Designing a minibinder against a Citrobacter fimbrial chaperone

The target is a fimbrial biogenesis chaperone from Citrobacter.

Target sequence: MKSCTTNGIVAASLSLLLSSGTAAFASANDSNGGVGLGATRLVYHESDKQISLSLRNTSAQTPFLVQSFVLSSAQTKTEDFVVTPPLFLLKTQRENLIRIMYVGPELPKDRESLFYVSSRAIPSTEKNDGGTNQLKIAVQSVIKMFWRPDNLPISISNAPAALRCSYSGSDILVDNPSPYFITLTQMKVGTQALKNEMIAPKSQHTFKVPHQVTGKLMYRTINDYGAITEELECKS

Starting binder sequence: MKKELIKEVKVKIKLPDGGKLKVKVKIYRTDDEKILLEIYLKVTRNGKTEKYFIPRNLPNGKVKVEVLFDNRIIEIL

Every structure and every effect on binding described here is a computed prediction, plausible but never measured.

Do the binder changes Ile54→Val, Pro55→Leu and Val63→Ile reduce affinity for the target? No, they raise predicted affinity and are carried forward. The binder shifts, and Val54 meets target Asp30, where isoleucine had no steady partner. Ile63 grazes the target much as valine did, and position 55 stays out of contact. Removing proline may make that strand more regular, but this trial cannot separate the changes.

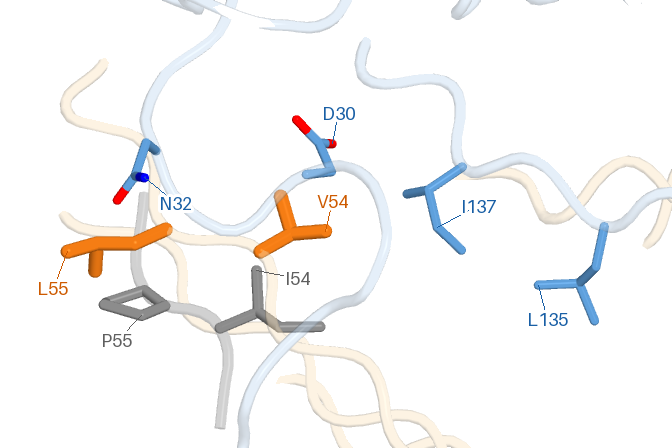
Ile54→Val and Pro55→Leu, with old side chains gray, new ones orange, and target Asp30, Asn32, Leu135 and Ile137 blue. Throughout, dashed lines are the polar contacts of just the one model drawn; the discussion ignores those that don't recur across predictions.

Should Pro59→Tyr with Lys62→Arg be considered a gain-of-binding variant? Yes, it gains predicted binding and becomes the running best. Proline lay against target Thr40 and Ile143, whereas tyrosine, in an adjusted pose, rests on target Val139. Arg62 keeps lysine's backbone hydrogen bond with target Val142, now also leaning on that residue and bonding to target Gln75. Either the ring's nonpolar surface or arginine's reach could help.

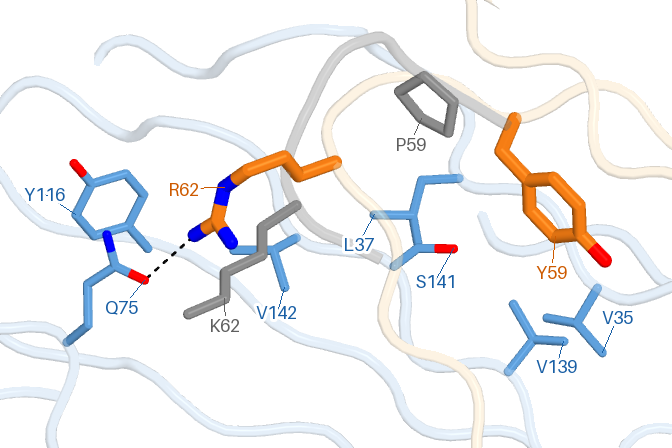
Lys62→Arg and Pro59→Tyr, with target Gln75, Val139 and Val142.

Are Glu50→Val, Phe53→Tyr and Gly61→Leu likely to make the binder stickier? No, it is predicted to be far less sticky, and the running best stands. Phe53 had touched target Ala28, Gly61 had brushed target Val142 and Ile143, and Glu50 had no steady contact. The variant cannot be placed reliably, so its contacts explain nothing. One guess is that the loop needs glycine's small size and backbone freedom.

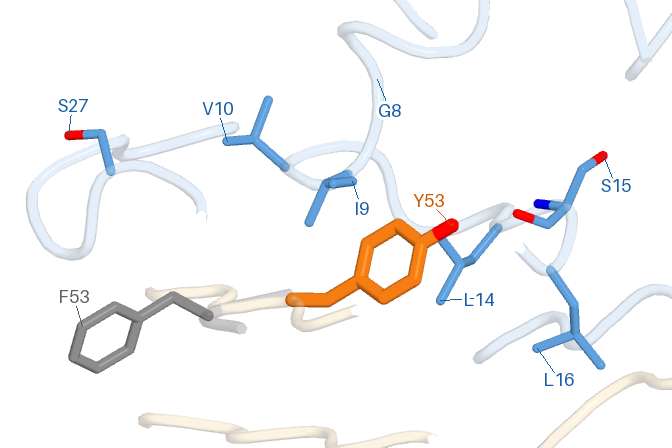
Phe53→Tyr, with the variant overlaid on the earlier pose, and target Ile9, Val10, Leu14 and Leu16.

Following Leu15→Ile and Tyr52→Phe, how does the binder compare with the running best? Its predicted binding is comparable, and neither change is kept. Position 15 remains out of contact. Without its hydroxyl, the ring at 52 trades target Leu17 for target Phe25 and Ala28, perhaps an even exchange of nonpolar contacts.

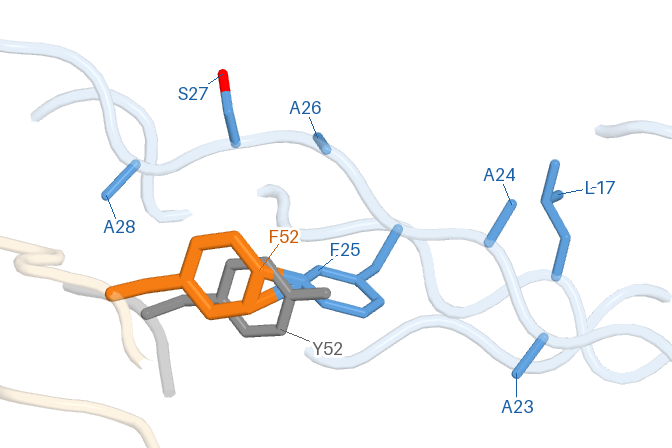
Tyr52→Phe, with target Leu17, Phe25 and Ala28.

Do Asn57→Arg and Asn60→Ser reduce affinity? No, modelled affinity rises, and both are kept. Asn57 touched only target Gly33. The longer arginine also lies along target Gly34, hydrogen-bonding to its backbone and to target Thr58. Ser60 retains asparagine's bond to the backbone of target Ala39 and its contact with target Thr40, but gives up the bond to target Leu37. Glycines leave the backbone accessible, which may suit arginine, though serine or the accompanying shift in pose could also contribute.

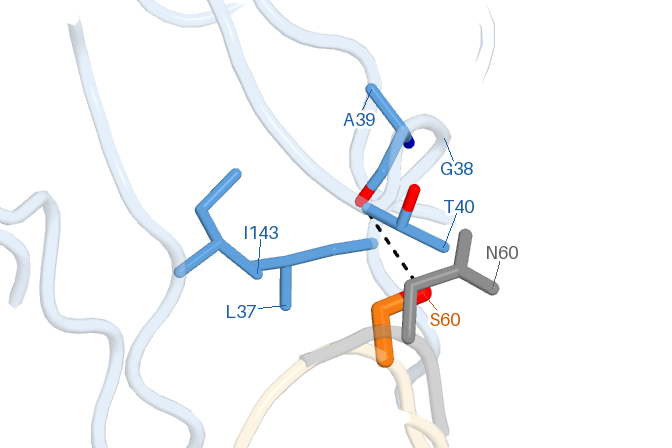
Asn60→Ser, with target Leu37, Ala39 and Thr40.

Do Leu37→Ile, Val43→Ala and Arg62→Phe make a gain-of-binding variant? No, predicted binding drops sharply, and they are discarded. Phenylalanine cannot replace arginine's hydrogen bond to target Gln75, and the backbone bond with target Val142 disappears too as the binder moves. The short Ala43 loses valine's contact with target Phe25, while position 37 only skims the target either way. Loosened strand pairing at 62 is a plausible cause.

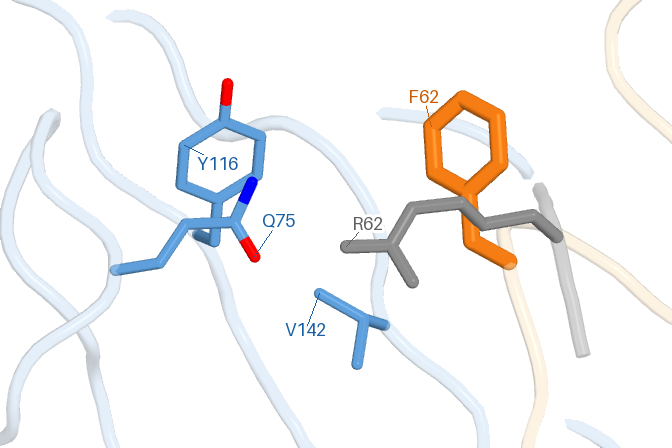
Arg62→Phe, with target Gln75, Tyr116 and Val142.

Are Lys2→Ser, Lys64→Tyr and Leu68→Glu likely to make the binder stickier? Yes, it is expected to be stickier, and this becomes the running best. Tyr64 preserves the backbone bond with target Gln140 and adds packing against target Gln140 and Val142. Glu68 keeps the backbone bond with target Lys136 but here loses leucine's packing on it, and position 2 has no steady partner before or after. A broad ring covering the target strand is an appealing explanation, though untested alone.

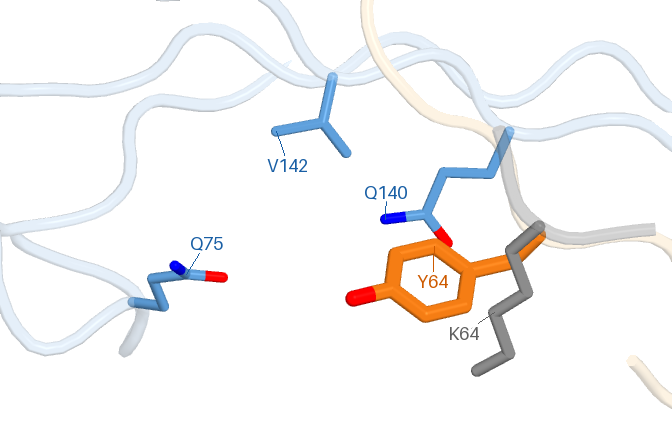
Lys64→Tyr, with target Gln75, Gln140 and Val142.

After Asp32→Tyr, Tyr52→Val and Val54→Thr, how does the binder compare with the running best? It is predicted to bind better, and all three carry forward. The local contacts hardly explain why: Tyr32 touches target Ile228 as aspartate did, Val52 gives up target Thr22 and just grazes target Phe25, and Thr54 loses target Leu135. The benefit may be indirect, since binder Arg45 and Glu50 now hydrogen-bond to target Asn133, and binder Lys51 settles against target Phe25.

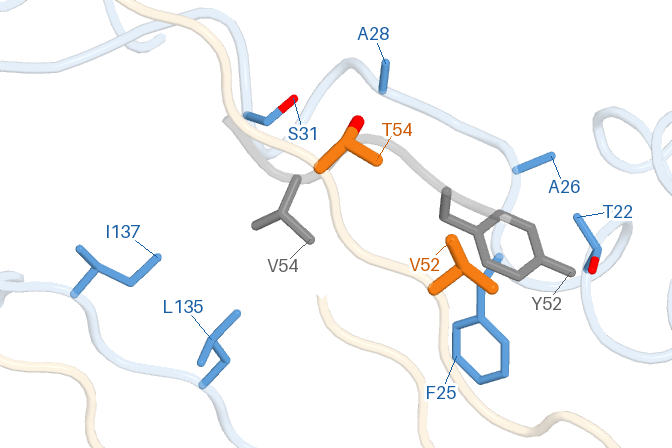
Val54→Thr and Tyr52→Val, with target Thr22, Phe25 and Leu135.

Do Val52→Leu and Glu68→Met reduce affinity? Yes, computed affinity falls, so neither is kept. Met68 makes the same backbone bond and packing that glutamate now makes with target Lys136, but lacks a charge to complement that lysine. Leu52 has no lasting contact. The binder shifts, and the newly gained contacts of its Arg45, Glu50 and Lys51 with target Asn133 and Phe25 vanish, which may account for the decline.

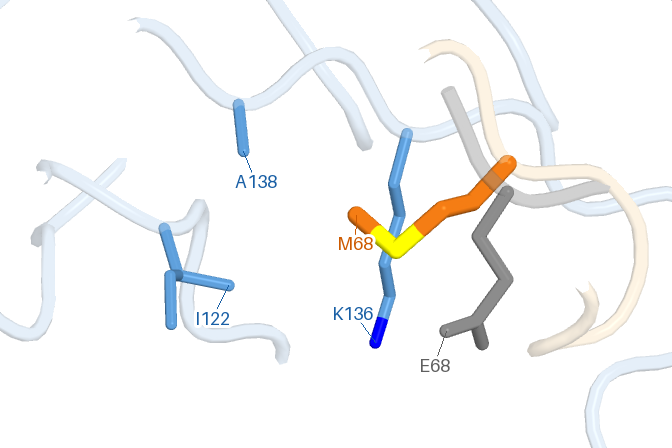
Glu68→Met, with target Ile122, Lys136 and Ala138.

Should Thr44→Lys, Phe53→Leu and Asp70→Glu count as a gain in binding? No, the variant loses predicted binding and is set aside. Phe53 spanned target Ser31, Leu135 and Ile137, of which the smaller leucine reaches only Leu135. Glu70 keeps most of aspartate's contacts but loses a side-chain bond to the backbone of target Gln134. Position 44 stays off the interface. Both thinner hydrophobic cover and an overlong acid could contribute.

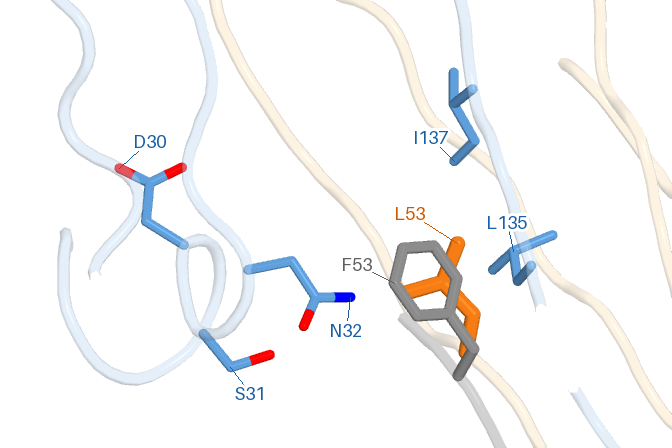
Phe53→Leu, with target Ser31, Leu135 and Ile137.

Would Lys34→Arg, Phe69→Val and Ile74→Leu make the binder stickier? No, the prediction is much less sticky, and the running best stays. Arg34 meets target Thr40 just as lysine did, and position 74 remains uninvolved. Phe69 rested on target Asn133, whereas valine only brushes target Gln134 and Leu135. Binder Arg45 and Glu50 also release target Asn133, suggesting that the ring helps position this target loop.

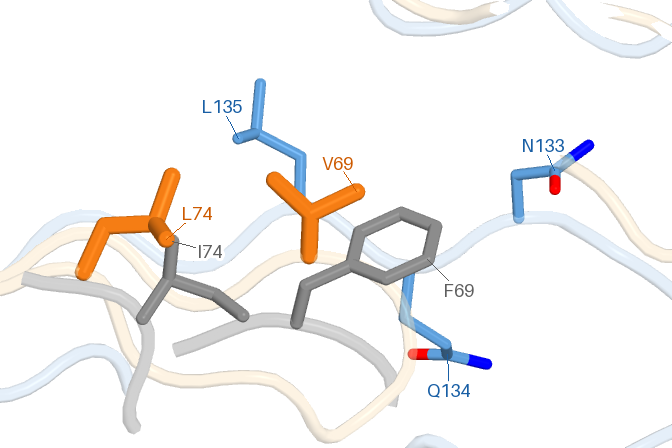
Phe69→Val and Ile74→Leu, with target Asn133, Gln134 and Leu135.

Following Lys51→Glu, Phe53→Gln and Phe69→Val, how does binding compare with the running best? It is modelled as far worse, and the changes are dropped. With its charge reversed, position 51 loses target Phe25 and Asn133. The polar Gln53 keeps none of the ring's contacts, including those with hydrophobic target Leu135 and Ile137, and Val69 again misses target Asn133. The repositioned binder finds other contacts with target Phe25, apparently too little to compensate.

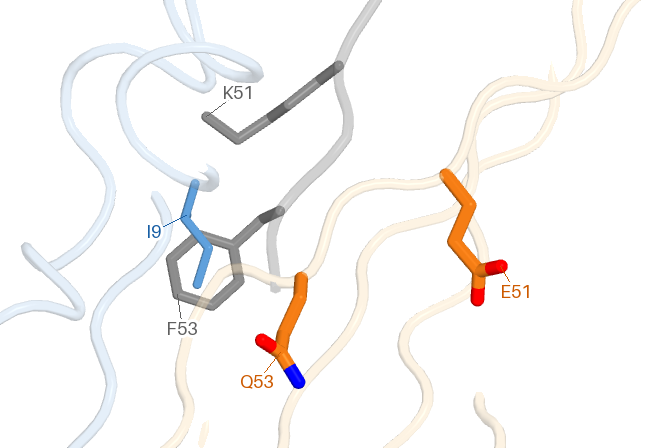
Phe53→Gln and Lys51→Glu, with the old binder overlaid on the new pose, and target Ile9.

Do Arg45→Gln, Tyr64→Trp and Glu66→Asp reduce affinity? Yes, predicted affinity falls greatly, and none is kept. Gln45 loses arginine's hydrogen bond to target Asn133. Trp64 keeps its backbone bond and its contact with target Val142, but its ring leaves target Gln140 for target Ser3 and Cys4. Asp66 preserves the salt bridge with target Arg120 and the backbone bond with target Ala138. The lost bond may matter, or the bulkier ring and shorter acid may force a poorer pose.

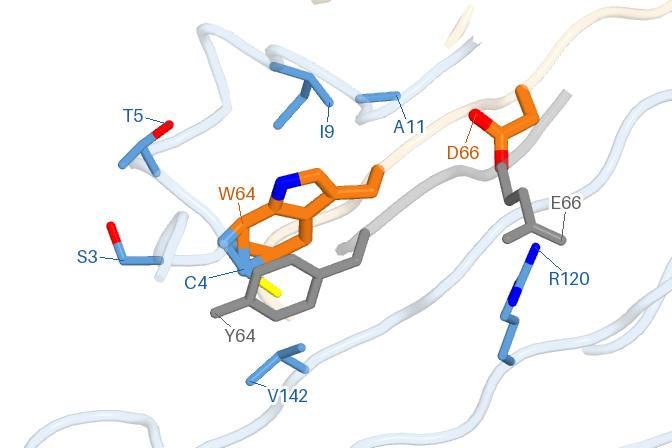
Tyr64→Trp and Glu66→Asp, with target Ser3, Cys4, Arg120 and Val142.

Is Arg29→Leu with Asp70→Asn a gain-of-binding variant? No, it shows a large computed loss and is discarded. Leu29 removes a positive charge near target Lys195, which would ordinarily seem helpful. Asn70 still hydrogen-bonds to target Asn133 and Gln134, but loses aspartate's bond to the Asn133 backbone and its close fit against target Thr132 and Asn133. Binder Arg45 and Glu50 also let go of that loop, so it may be sensitive to even an acid-to-amide swap.

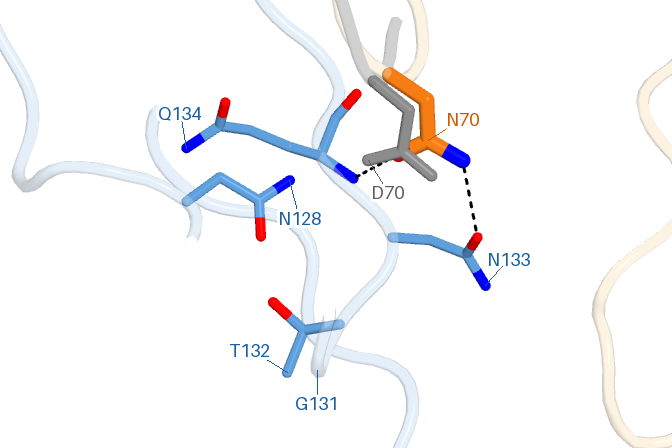
Asp70→Asn, with target Thr132, Asn133 and Gln134.

Are Arg45→Met, Arg57→Gln and Glu68→Arg likely to make the binder stickier? No, it is expected to be less sticky, leaving the running best in place. Met45 cannot reproduce the hydrogen bond to target Asn133. Gln57 merely grazes target Gly34, losing the bonds to its backbone and to target Thr58. Arg68 holds the backbone bond with target Lys136 but no longer lies against it, possibly because like charges repel.

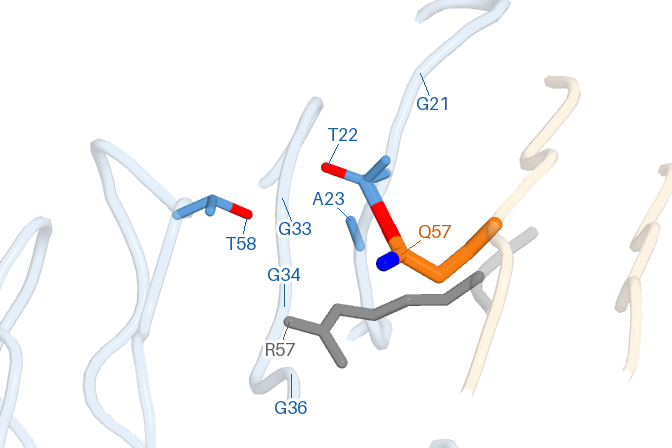
Arg57→Gln, with target Gly33, Gly34 and Thr58.

With Thr54→Val and Phe69→Val, how does the binder compare with the running best? It is predicted to bind far worse, and neither change is kept. Val54 regains target Leu135, but Val69 loses target Asn133, as do binder Arg45 and Glu50. Earlier running bests tolerated valine at 54, while every trial containing Phe69→Val shows a large predicted loss. That points to the missing ring, although it is never removed alone.

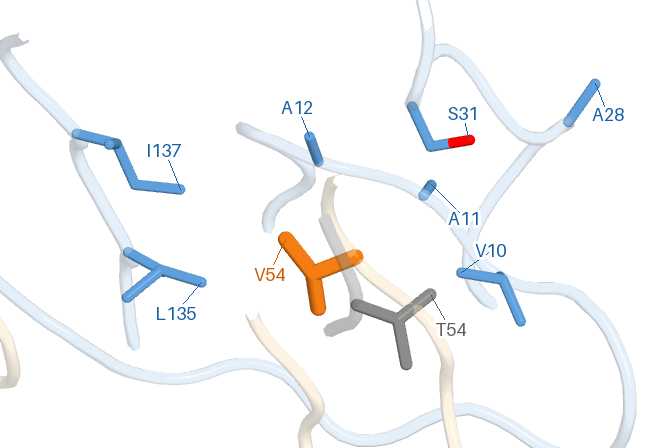
Thr54→Val, with target Ser31, Leu135 and Ile137.

The best design overall is the one completed by Asp32→Tyr, Tyr52→Val and Val54→Thr. It is predicted to bind far better than the starting binder, with a confidently modelled interface.

Final binder sequence: MSKELIKEVKVKIKLPDGGKLKVKVKIYRTDYEKILLEIYLKVTRNGKTEKVFTLRRLYSGRIYVEVEFDNRIIEIL

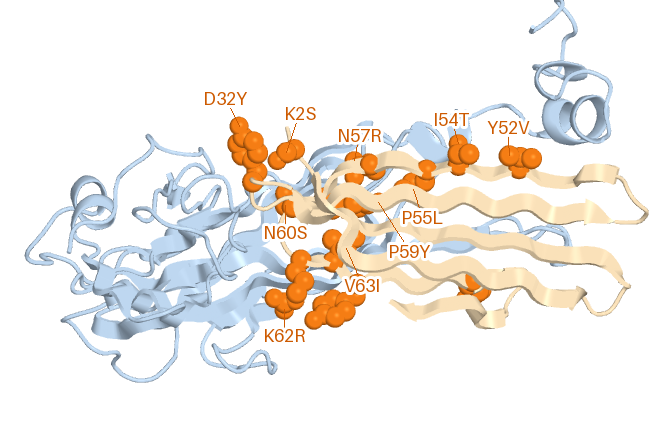
The final complex, with the target pale blue, the binder pale orange, and side chains that differ from the start as orange spheres.

What, then, does this target want from a binder? The predictions favor a strand paired along the target stretch from Gln134 to Val142, held by backbone hydrogen bonds from binder positions 62, 64, 66, 68 and 70. On that frame they favor arginine at 62 for target Gln75, tyrosine at 64 over target Gln140 and Val142, and glutamates at 66 and 68 beside target Arg120 and Lys136. Binder Ile39, Leu41, Phe53, Tyr59 and Ile63 supply nonpolar cover for target Leu135, Ile137 and Val139.

Around this core, the favored design holds the target's Asn133 loop with an aromatic ring at binder position 69, a short acid at 70, and hydrogen bonds from Arg45, Glu50 and Lys51. Binder Arg57 and Ser60 bond to exposed target backbone, and binder Glu33 forms salt bridges with target Arg41 and Lys144.

Because the changes come in groups, the cautions are inferences. The predictions disfavor giving up the binder's rings at 53 and 69, replacing its arginines at 45, 57 and 62, altering Asp70, or putting bulk at Gly61. Even a conservative swap deserves a look at the whole interface, since the contacts lost often belong to residues that were never changed.